The target was a Double Cache domain-containing protein from unclassified Desulfobulbaceae.

Target sequence: MAGEWQRTDGGYLIKVNNVQRDGKATVKYFNPRPIHVAQATISRQEGLIKLFLKLQDKGYEGSTYTLYYYAEKDAMAGFYYQAAMDRTYQVIFIRKDKTD

Starting antibody Fv, with the heavy (H:) and light (L:) chains each numbered sequentially: VH: DVQLQESGPSLVKPSQTLSLTCSVTGDSIEFIFLSWIRKFPGNRLEYMGYVFGGVLTGYNPSLKSRISITRDTSKNQYYLDLNSVTTEDTATYYCANNGFAYWGQGTLVTVSA VL: DIVLTQSPATLSVTPGNSVSLSCRASQSVGNRLHWYQQKSHESPRLLIKYAEDRASGIPSRFRGRGRGTRFRLSINSVETEDFGMYFCQQADIGSSTFGGGTKLEIK

Computed backbone of the complex, before any changes:
Amino acid sequence: MAGEWQRTDGGYLIKVNNVQRDGKATVKYFNPRPIHVAQATISRQEGLIKLFLKLQDKGYEGSTYTLYYYAEKDAMAGFYYQAAMDRTYQVIFIRKDKTD
Amino acid sequence: DVQLQESGPSLVKPSQTLSLTCSVTGDSIEFIFLSWIRKFPGNRLEYMGYVFGGVLTGYNPSLKSRISITRDTSKNQYYLDLNSVTTEDTATYYCANNGFAYWGQGTLVTVSA
Amino acid sequence: DIVLTQSPATLSVTPGNSVSLSCRASQSVGNRLHWYQQKSHESPRLLIKYAEDRASGIPSRFRGRGRGTRFRLSINSVETEDFGMYFCQQADIGSSTFGGGTKLEIK
């Protein structure tokens, strides 16, 4: 799950580094400017690797990503909860690399 | 390249289960989410729900007690089951990929005694 | 639930003229509103995503505008292939809703 991931419907970027055995990871989020991440946890749900992000900063309080690794296509997909609007979106992130 | 096609019975009796298949072709990244949508007589569209990766689902609350969307883990087929149908479930049923860029041709299902 | 109200219900137009279709949301949806065209005996065709972004292969005569609760789809110089139904959709997981549609017909 480590790497750089770009949301397919915009310029949103997640960078995942330093994935630890206890599920802690260093995660940065960009839209397109950096948005601070209050919480980042990697775990498992129903056999899927799960990444939970909680965002902070003005306008993002309480907003979360709940993402699952889809190994068949090396993608992260799941849900963005937009707390300000109390709405949830389906989202897909593809791995960003320099040859892309 | 990307294609979806719905199949199943065109007539279902009230109280039975409506069961439909969506057959897909194309890169599997296009079907990470697979959704079902229906169009009622009178041109009203209703989003029914989705399945992600064959495992996780999200359903329209109005259908939650009656609906199941699943994937054949051997690939290329997705299923809609809608339990305890009534005549109000008469509609054209569509499957669609992530982003709704591709839709099947639709299949009309009539619920009639 | 978010209710999307489309107006007018029917629009009669001579090819070559321009039209604007309205979609009004009962609550703010930000930019999370999509537009579809559906012709008789066809499946819906995605025209505009996120209020203003044309989908792949959609001609530039289709333009979306709006955010919040008020959205419009404009069609400049309507062509004969443009007649049919037009729907807006708000994109919320599991409870996504569609407008009632606008029928664009030849005058």
């Amino acid at each position: 799950m480590a790497g750089e991931w770009q949301r397919t419907d915009g310029g949103y970027l997640i960078k995942v580094n330093n994935v630890q055995r206890d599920g802690k990871a260093t995660v940065k989020y960009f839209n397109p400017r950096p948005i601070h991440v209050a919480q980042a946890t990697i775990s498992r749900q129903e056999g899927l690797i799960k990444l939970f992000l909680k965002l902070q900063d003005k306008g993002y309080e309480g907003s979360t990503y709940t993402l699952y690794y889809y190994a068949e296509k090396d993608a992260m997909a799941g849900f963005y909860y937009q707390a300000a609007m109390d709405r949830t979106y389906q989202v897909i992130f593809i791995r960003k690399d320099k040859t892309d | 390249d990307v294609q979806l096609q719905e199949s199943g019975p065109s007539l279902v009796k009230p109280s039975q289960t409506l069961s439909l298949t969506c057959s897909v072709t194309g890169d599997s990244i296009e079907f990470i989410f697979l959704s079902w949508i229906r169009k009622f007589p009178g041109n009203r569209l209703e989003y029914m729900g989705y399945v992600f990766g064959g495992v996780l689902t999200g359903y329209n609350p109005s259908l939650k007690s009656r609906i199941s969307i699943t994937r054949d883990t051997s690939k290329n087929q997705y299923y809609l089951d809608l339990n305890s149908v009534t005549t109000e479930d008469t509609a054209t049923y569509y499957c669609a990929n992530n982003g709704f860029a591709y839709w099947g041709q639709g299949t009309l299902v009539t619920v009639s005694a | 639930d978010i209710v999307l109200t489309q107006s007018p219900a029917t629009l009669s137009v001579t090819p070559g003229n321009s039209v604007s279709l309205s979609c009004r949301a009962s609550q703010s949806v930000g930019n999370r509103l999509h537009w579809y065209q559906q012709k008789s005996h066809e499946s819906p065709r995605l025209l505009i995503k996120y209020a203003e972004d044309r989908a792949s292969g959609i001609p530039s005569r289709f333009r979306g505008r709006g955010r919040g609760t008020r959205f419009r789809l404009s069609i400049n110089s309507v062509e004969t292939e443009d007649f049919g139904m037009y729907f807006c959709q708000q994109a919320d997981i599991g409870s996504s809703t569609f407008g009632g549609g606008t029928k664009l017909e030849i005058k």

All structures and mutational effects described here were computed, and none was measured in an experiment.

## Variant 1

The starting design, which served as the first reference, was changed by H:I29V/L:G30F/L:Y50L. H:I29 in CDR-H1 grazed the target's K73 and I94, while L:G30 in CDR-L1 and L:Y50 in CDR-L2 had no stable contact. The combination was predicted to be neutral, and the reference was kept. H:V29 packed against K73, I92 and I94, L:F30 lay against M85, and L:L50 remained free. Added hydrophobic contact evidently did not guarantee a gain.

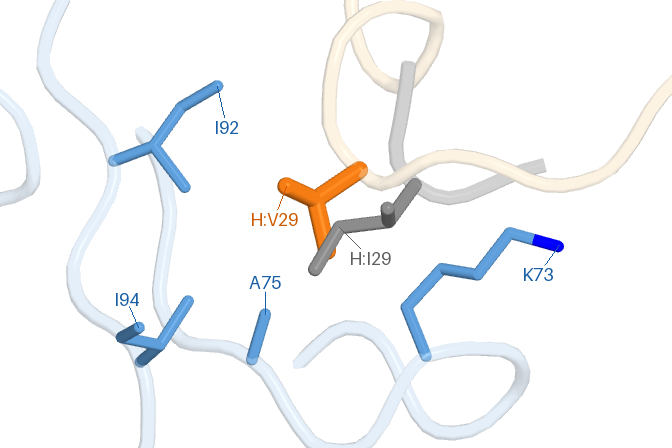
H:I29V near K73, A75, I92 and I94, with the old side chain in gray, the new one in orange and target residues in blue. Throughout, dashed lines are the polar contacts of just the one model drawn; some don't hold up in repeat predictions, and the text doesn't count them.

## Variant 2

In H:Y50G/H:L56F/H:N98L, two mutations fell in CDR-H2, where H:Y50 brushed F79 and H:L56 packed against the strand residues L48 and Y68. H:N98 in CDR-H3 lightly touched I92. This variant ranked lower and was dropped. The model could not place it reliably, so its contacts were unknown. Removing the ring at H:50 may have left a cavity, or the rigid ring at H:56 may have fitted poorly.

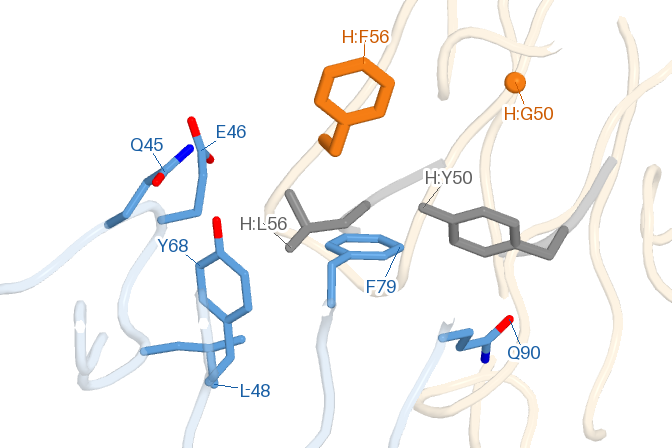
H:L56F and H:Y50G with target residues including L48, Y68 and F79.

## Variant 3

H:I32L/H:F33Y/H:Y50D/H:G53R altered CDR-H1 and CDR-H2 together. H:I32 rested on Y70, and H:F33 covered A77, G78, F79 and Q90. H:Y50 and H:G53 only skimmed F79 and Y70, respectively. The calculation disfavored the variant, and no dependable pose emerged. Two charges and a hydroxyl had been introduced beside a largely nonpolar surface, where shedding their water could have been costly, but no single mutation could be blamed.

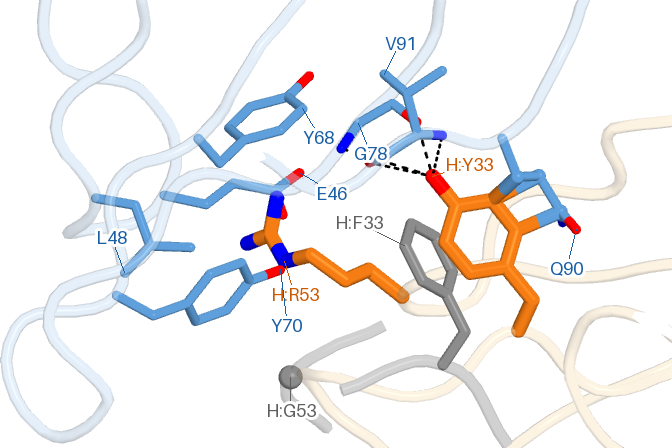
H:F33Y and H:G53R with target residues including Y68, Y70, G78 and Q90.

## Variant 4

H:D27S/H:L56F/L:D92G replaced the leucine that lay on L48 and Y68, along with two aspartates. H:D27 in CDR-H1 formed a salt bridge with the helical K73, and L:D92 in CDR-L3 formed one with R87. By the model, the variant was less likely to bind, and its position on the target was uncertain. Neither serine nor glycine can form a salt bridge, which offered one explanation. H:L56F, shared with variant 2, offered another.

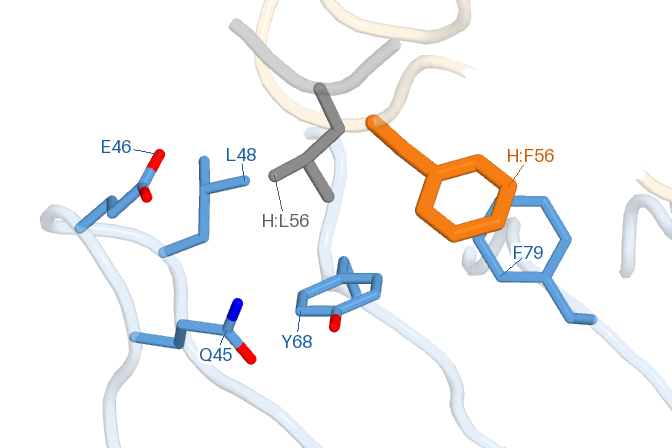
H:L56F near L48, Y68 and F79, with the variant superimposed on the earlier design's pose.

## Variant 5

Both mutations of H:Y50E/H:L56R lay in CDR-H2, at the tyrosine bordering F79 and the leucine contacting L48 and Y68. The pair was predicted to be deleterious, again without a trustworthy pose. Charged side chains were probably a poor match for these hydrophobic neighbors. Glycine, aspartate and glutamate at H:50 had now all appeared in lower-ranking variants, though always alongside other mutations.

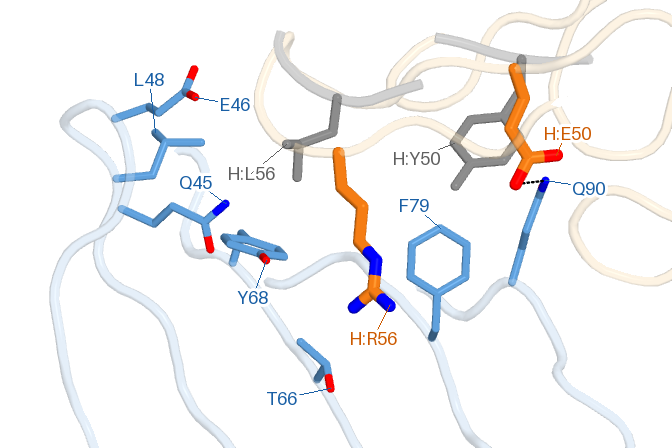
H:L56R and H:Y50E with target residues including E46, L48, Y68 and F79.

## Variant 6

H:D27V/H:F33Y/H:F52W removed the charge paired with K73 and enlarged two aromatic residues. H:F33 lay across A77, G78, F79 and Q90, and H:F52 in CDR-H2 met L48, Y68 and A77. The variant ranked below the reference and could not be positioned with confidence. Even conservative aromatic substitutions can crowd a close fit, although the lost salt bridge might equally have been responsible.

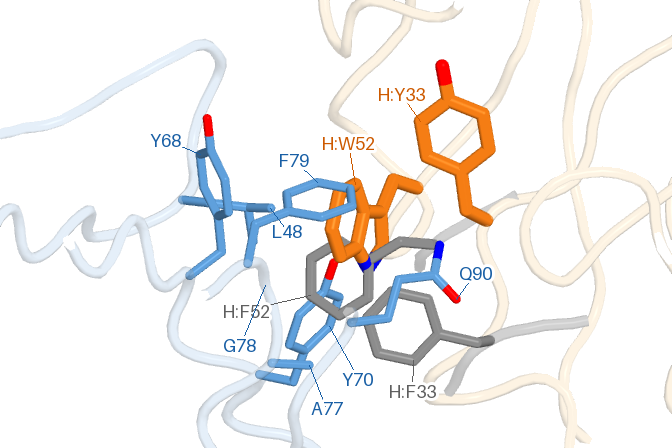
H:F52W and H:F33Y with target residues including Y68, A77, G78 and F79.

## Variant 7

H:G54T/L:N31H changed one residue in CDR-H2 and one in CDR-L1, neither of which held a lasting contact with the target. The ranking was essentially unchanged, so the starting design remained the reference. Both new side chains also stayed clear of the target, which probably explained the tolerance. H:L56 lost its packing against L48 without apparent cost.

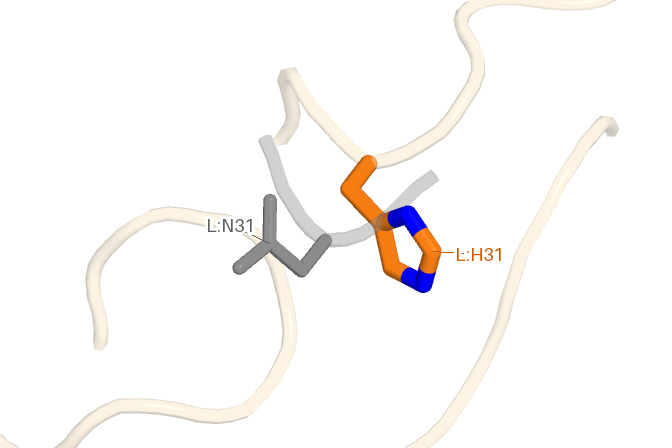
L:N31H, with no target residue close enough to be drawn.

## Variant 8

H:F31S/L:N31H/L:R32Y combined the same histidine with mutations in CDR-H1 and CDR-L1. H:F31 and L:N31 had no stable partners, whereas L:R32 packed against Y89. The calculation favored this variant, and it became the reference.

L:Y32 kept the contact with Y89 and added both packing and a hydrogen bond to R7. L:H31 packed against the loop residue Y12 and hydrogen-bonded to it, while H:S31 remained free. The pose also shifted: H:F52 gained F79, H:L56 left L48, and the framework residue H:R71 lost its hydrogen bond to Y70 and its salt bridge with E72.

Tyrosine plausibly suited the neighborhood of R7 better than a second positive charge did. Because L:N31H had made no contact in variant 7, its new role seemed to depend on the accompanying mutations or the shifted pose.

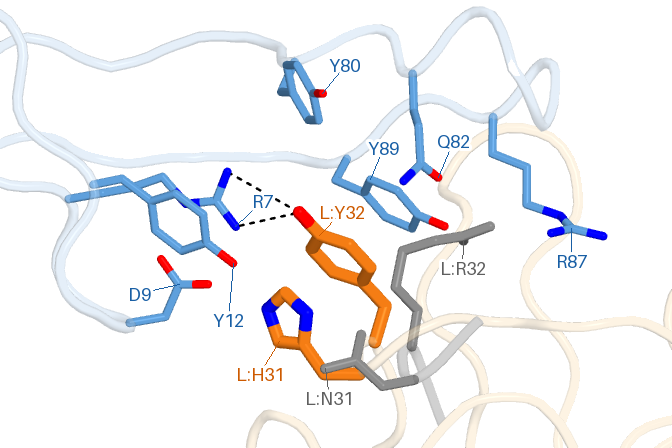
L:R32Y and L:N31H with target residues including R7, D9, Y12 and Y89.

## Variant 9

H:I32F/L:A91L enlarged two hydrophobic side chains. In the shifted pose H:I32 packed against A77, and L:A91 in CDR-L3 made only glancing contact with T88 and Y89. The variant was more likely to bind, by the model, and replaced the reference. H:F32 reached Y70 while retaining A77, whereas L:L91 touched its neighbors as lightly as alanine had. The broader reach of the phenyl ring was the more evident explanation, although neither mutation was tested alone.

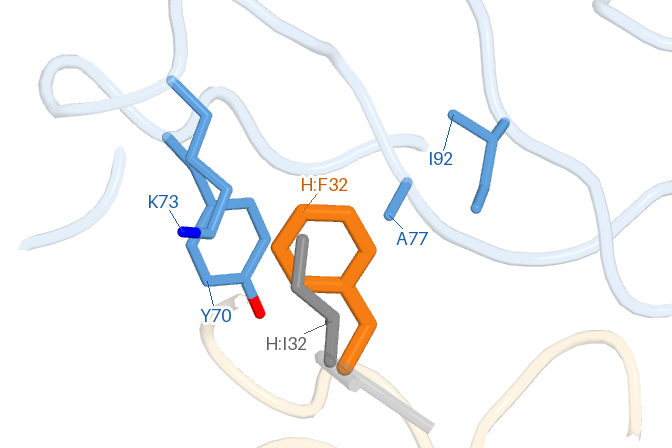
H:I32F beside Y70, K73, A77 and I92.

## Variant 10

The next combination was H:G54T/H:L56S/L:G30D/L:I93A. H:G54 and L:G30 lacked steady contacts, and H:L56 now only grazed Y68 and F79. L:I93 in CDR-L3 packed against T88 and Q90 and formed a backbone-to-backbone hydrogen bond with T88. These mutations were predicted to be beneficial, and all four were carried into the new reference.

L:D30 gained a hydrogen bond to Q82. L:A93 gave up Q90 but preserved the packing and backbone bond with T88, while H:T54 and H:S56 just brushed E46 and F79, respectively. Elsewhere, H:F32 gained A75 and H:V55 gained Y68. The added polar contact may have helped, and smaller side chains at H:56 and L:93 may have let neighboring residues settle closer.

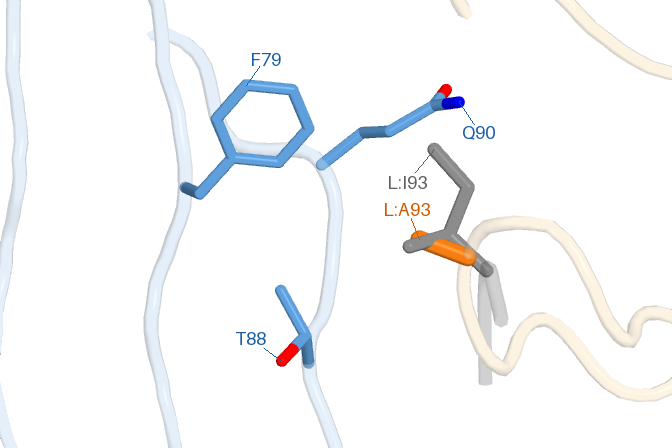
L:I93A beside F79, T88 and Q90.

## Variant 11

H:S28L/H:E30Q/L:Y32F/L:L91I touched both chains. In CDR-H1, H:S28 skimmed K73 and H:E30 lay near the like-charged E72. L:Y32 hydrogen-bonded to R7 and packed against R7 and Y89, and L:L91 grazed T88 and Y89. The variant ranked far lower and was discarded.

L:F32 retained Y89 but lost R7 entirely. H:Q30 had no stable partner, and H:L28 and L:I91 remained marginal. The missing tyrosine hydroxyl was the clearest candidate cause, and any relief of repulsion from E72 failed to compensate.

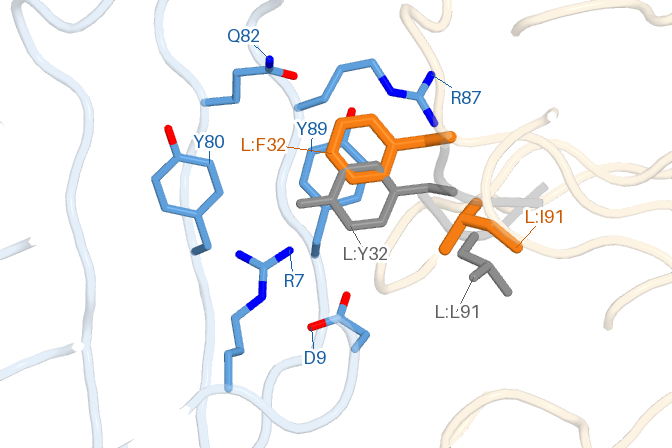
L:Y32F and L:L91I with target residues including R7, R87 and Y89.

## Variant 12

H:G53L/H:F100G added a side chain in CDR-H2 and removed one in CDR-H3. H:G53 lay at the edge of Y70, and H:F100 had no persistent contact. The calculation neither favored nor disfavored the pair, and the reference stood. H:L53 packed against Y70, while H:G100 stayed away from the target. Either both mutations mattered little, or a packing gain was offset by the loss of the ring at H:100.

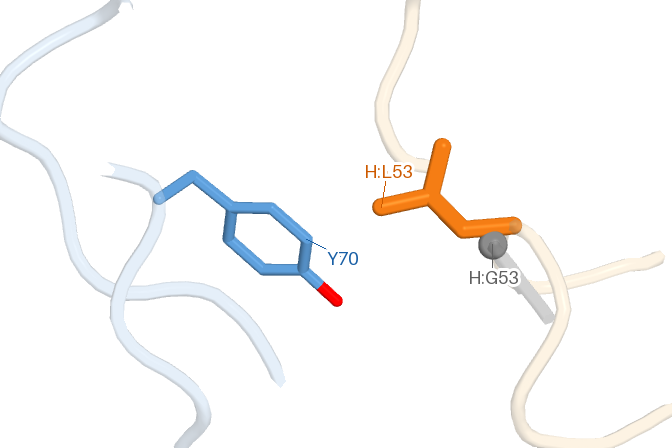
H:G53L beside Y70.

## Variant 13

In H:D27W/H:E30Q/L:S28W/L:Y32V, the heavy-chain mutations replaced H:D27, by now only loosely touching K73, and H:E30 near E72. In CDR-L1, L:S28 made a backbone hydrogen bond to R87, and L:Y32 engaged R7 and Y89. The model judged this variant much less likely to bind, and it was not kept.

H:W27 packed against K73, L:W28 against M85 and L:A93 against F79, while H:Q30 brushed I92. However, the bond to R87 disappeared, and L:V32 held only Y89. The new packing apparently could not replace these polar contacts. As in variant 11, the loss of R7 coincided with H:E30Q, so their effects could not be separated.

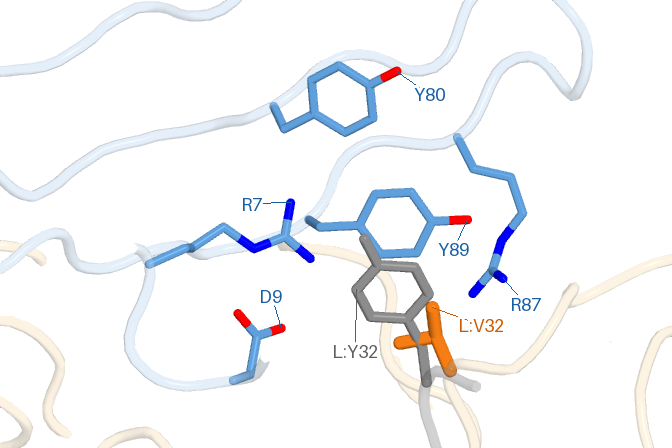
L:Y32V with target residues including R7, D9 and Y89.

## Variant 14

H:D27Y/H:E30I/H:F32N/H:Y50H was confined to the heavy chain. H:D27 grazed K73, H:E30 sat near E72, and H:Y50 packed against F79. H:F32 was nested among Y70, K73, A75, A77 and I92. The set was predicted to be strongly deleterious, leaving the reference in place.

H:N32 held none of the phenylalanine's contacts, and H:H50 only skimmed F79 and Q90. H:Y27 and H:I30 made little contact, although H:S31 gained Y70 and H:S56 gained F79. A small polar amide probably could not fill the hydrophobic site that the phenyl ring had occupied.

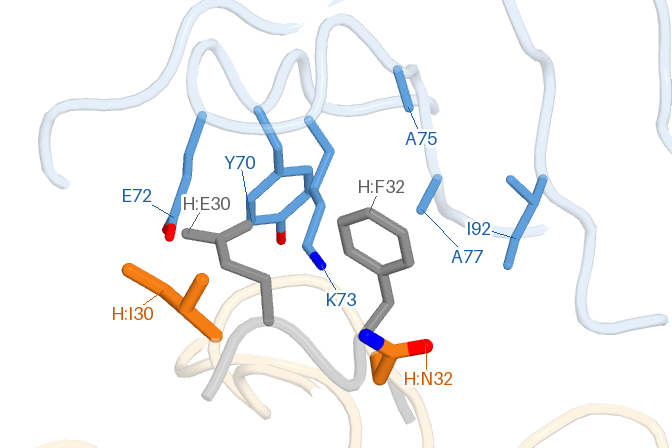
H:F32N and H:E30I with target residues including Y70, E72, A75, A77 and I92.

## Variant 15

H:E30V/H:F33T/L:Y50K/L:A93L replaced the glutamate near E72 and the phenylalanine covering G78, F79 and Q90. It also changed L:Y50, which now packed against D9, and L:A93, which adjoined T88. The calculation strongly disfavored the variant, and it was set aside.

H:T33 packed against Q90 and hydrogen-bonded to it but lost G78 and F79, and the adjacent H:F32 lost A75 and I92. H:V30 had no steady partner. L:K50 formed a salt bridge with D9 at the price of approaching the positive R7, and L:L93 added F79 while keeping T88. Erosion of the aromatic packing probably outweighed the new interactions. Still, every variant that replaced H:E30 had ranked far lower, which that residue's contacts did not explain.

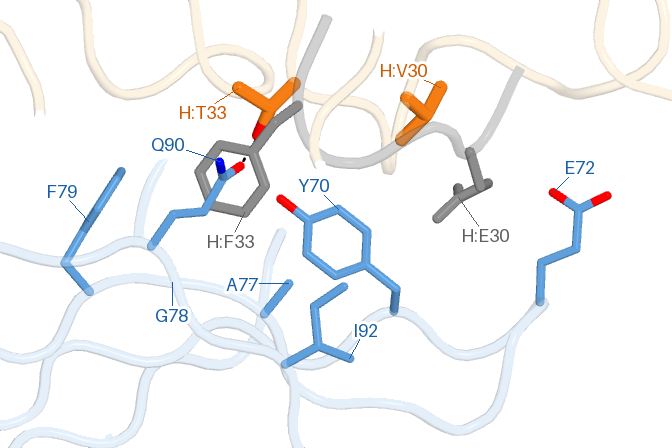
H:F33T and H:E30V with target residues including E72, G78, F79 and Q90.

## What the predictions favored

Variant 10 was the best design overall, accumulating H:F31S/H:I32F/H:G54T/H:L56S and L:G30D/L:N31H/L:R32Y/L:A91L/L:I93A. It ranked far above the starting design, and its interface was predicted with moderate confidence.

Final sequence: VH: DVQLQESGPSLVKPSQTLSLTCSVTGDSIESFFLSWIRKFPGNRLEYMGYVFGTVSTGYNPSLKSRISITRDTSKNQYYLDLNSVTTEDTATYYCANNGFAYWGQGTLVTVSA VL: DIVLTQSPATLSVTPGNSVSLSCRASQSVDHYLHWYQQKSHESPRLLIKYAEDRASGIPSRFRGRGRGTRFRLSINSVETEDFGMYFCQQLDAGSSTFGGGTKLEIK

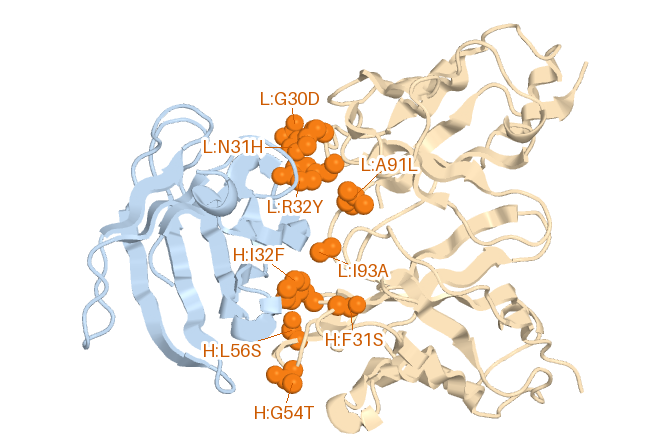
The final complex, with the target in pale blue, the binder in pale orange and side chains that differ from the start as orange spheres.

On the heavy chain, the predictions favored aromatic rings against a mostly hydrophobic surface. H:F32 filled the site between Y70, A75, A77 and I92, H:F33 covered G78, F79 and Q90, and H:Y50 and H:F52 converged on F79, with H:F52 extending to Y68 and Y70.

On the light chain, they favored hydrogen bonding: L:Y32 to R7, L:H31 to D9 while packing against Y12, L:D30 to Q82, and L:Q27 and the backbone of L:S28 to R87. Alanine sufficed at L:93, where the bond to T88 came from the backbone, and serine sufficed at H:56.

Because mutations were always combined, the cautions remained inferences. The predictions argued against replacing the rings at H:32, H:33 and H:50 with smaller or polar residues, enlarging H:F33 or H:F52, putting charge on the hydrophobic surface, and removing the hydroxyl of L:Y32. They also favored leaving H:E30 in place despite its proximity to E72. Extra hydrophobic bulk at the rim brought no predicted gain, and it did not make up for lost aromatic packing or hydrogen bonds.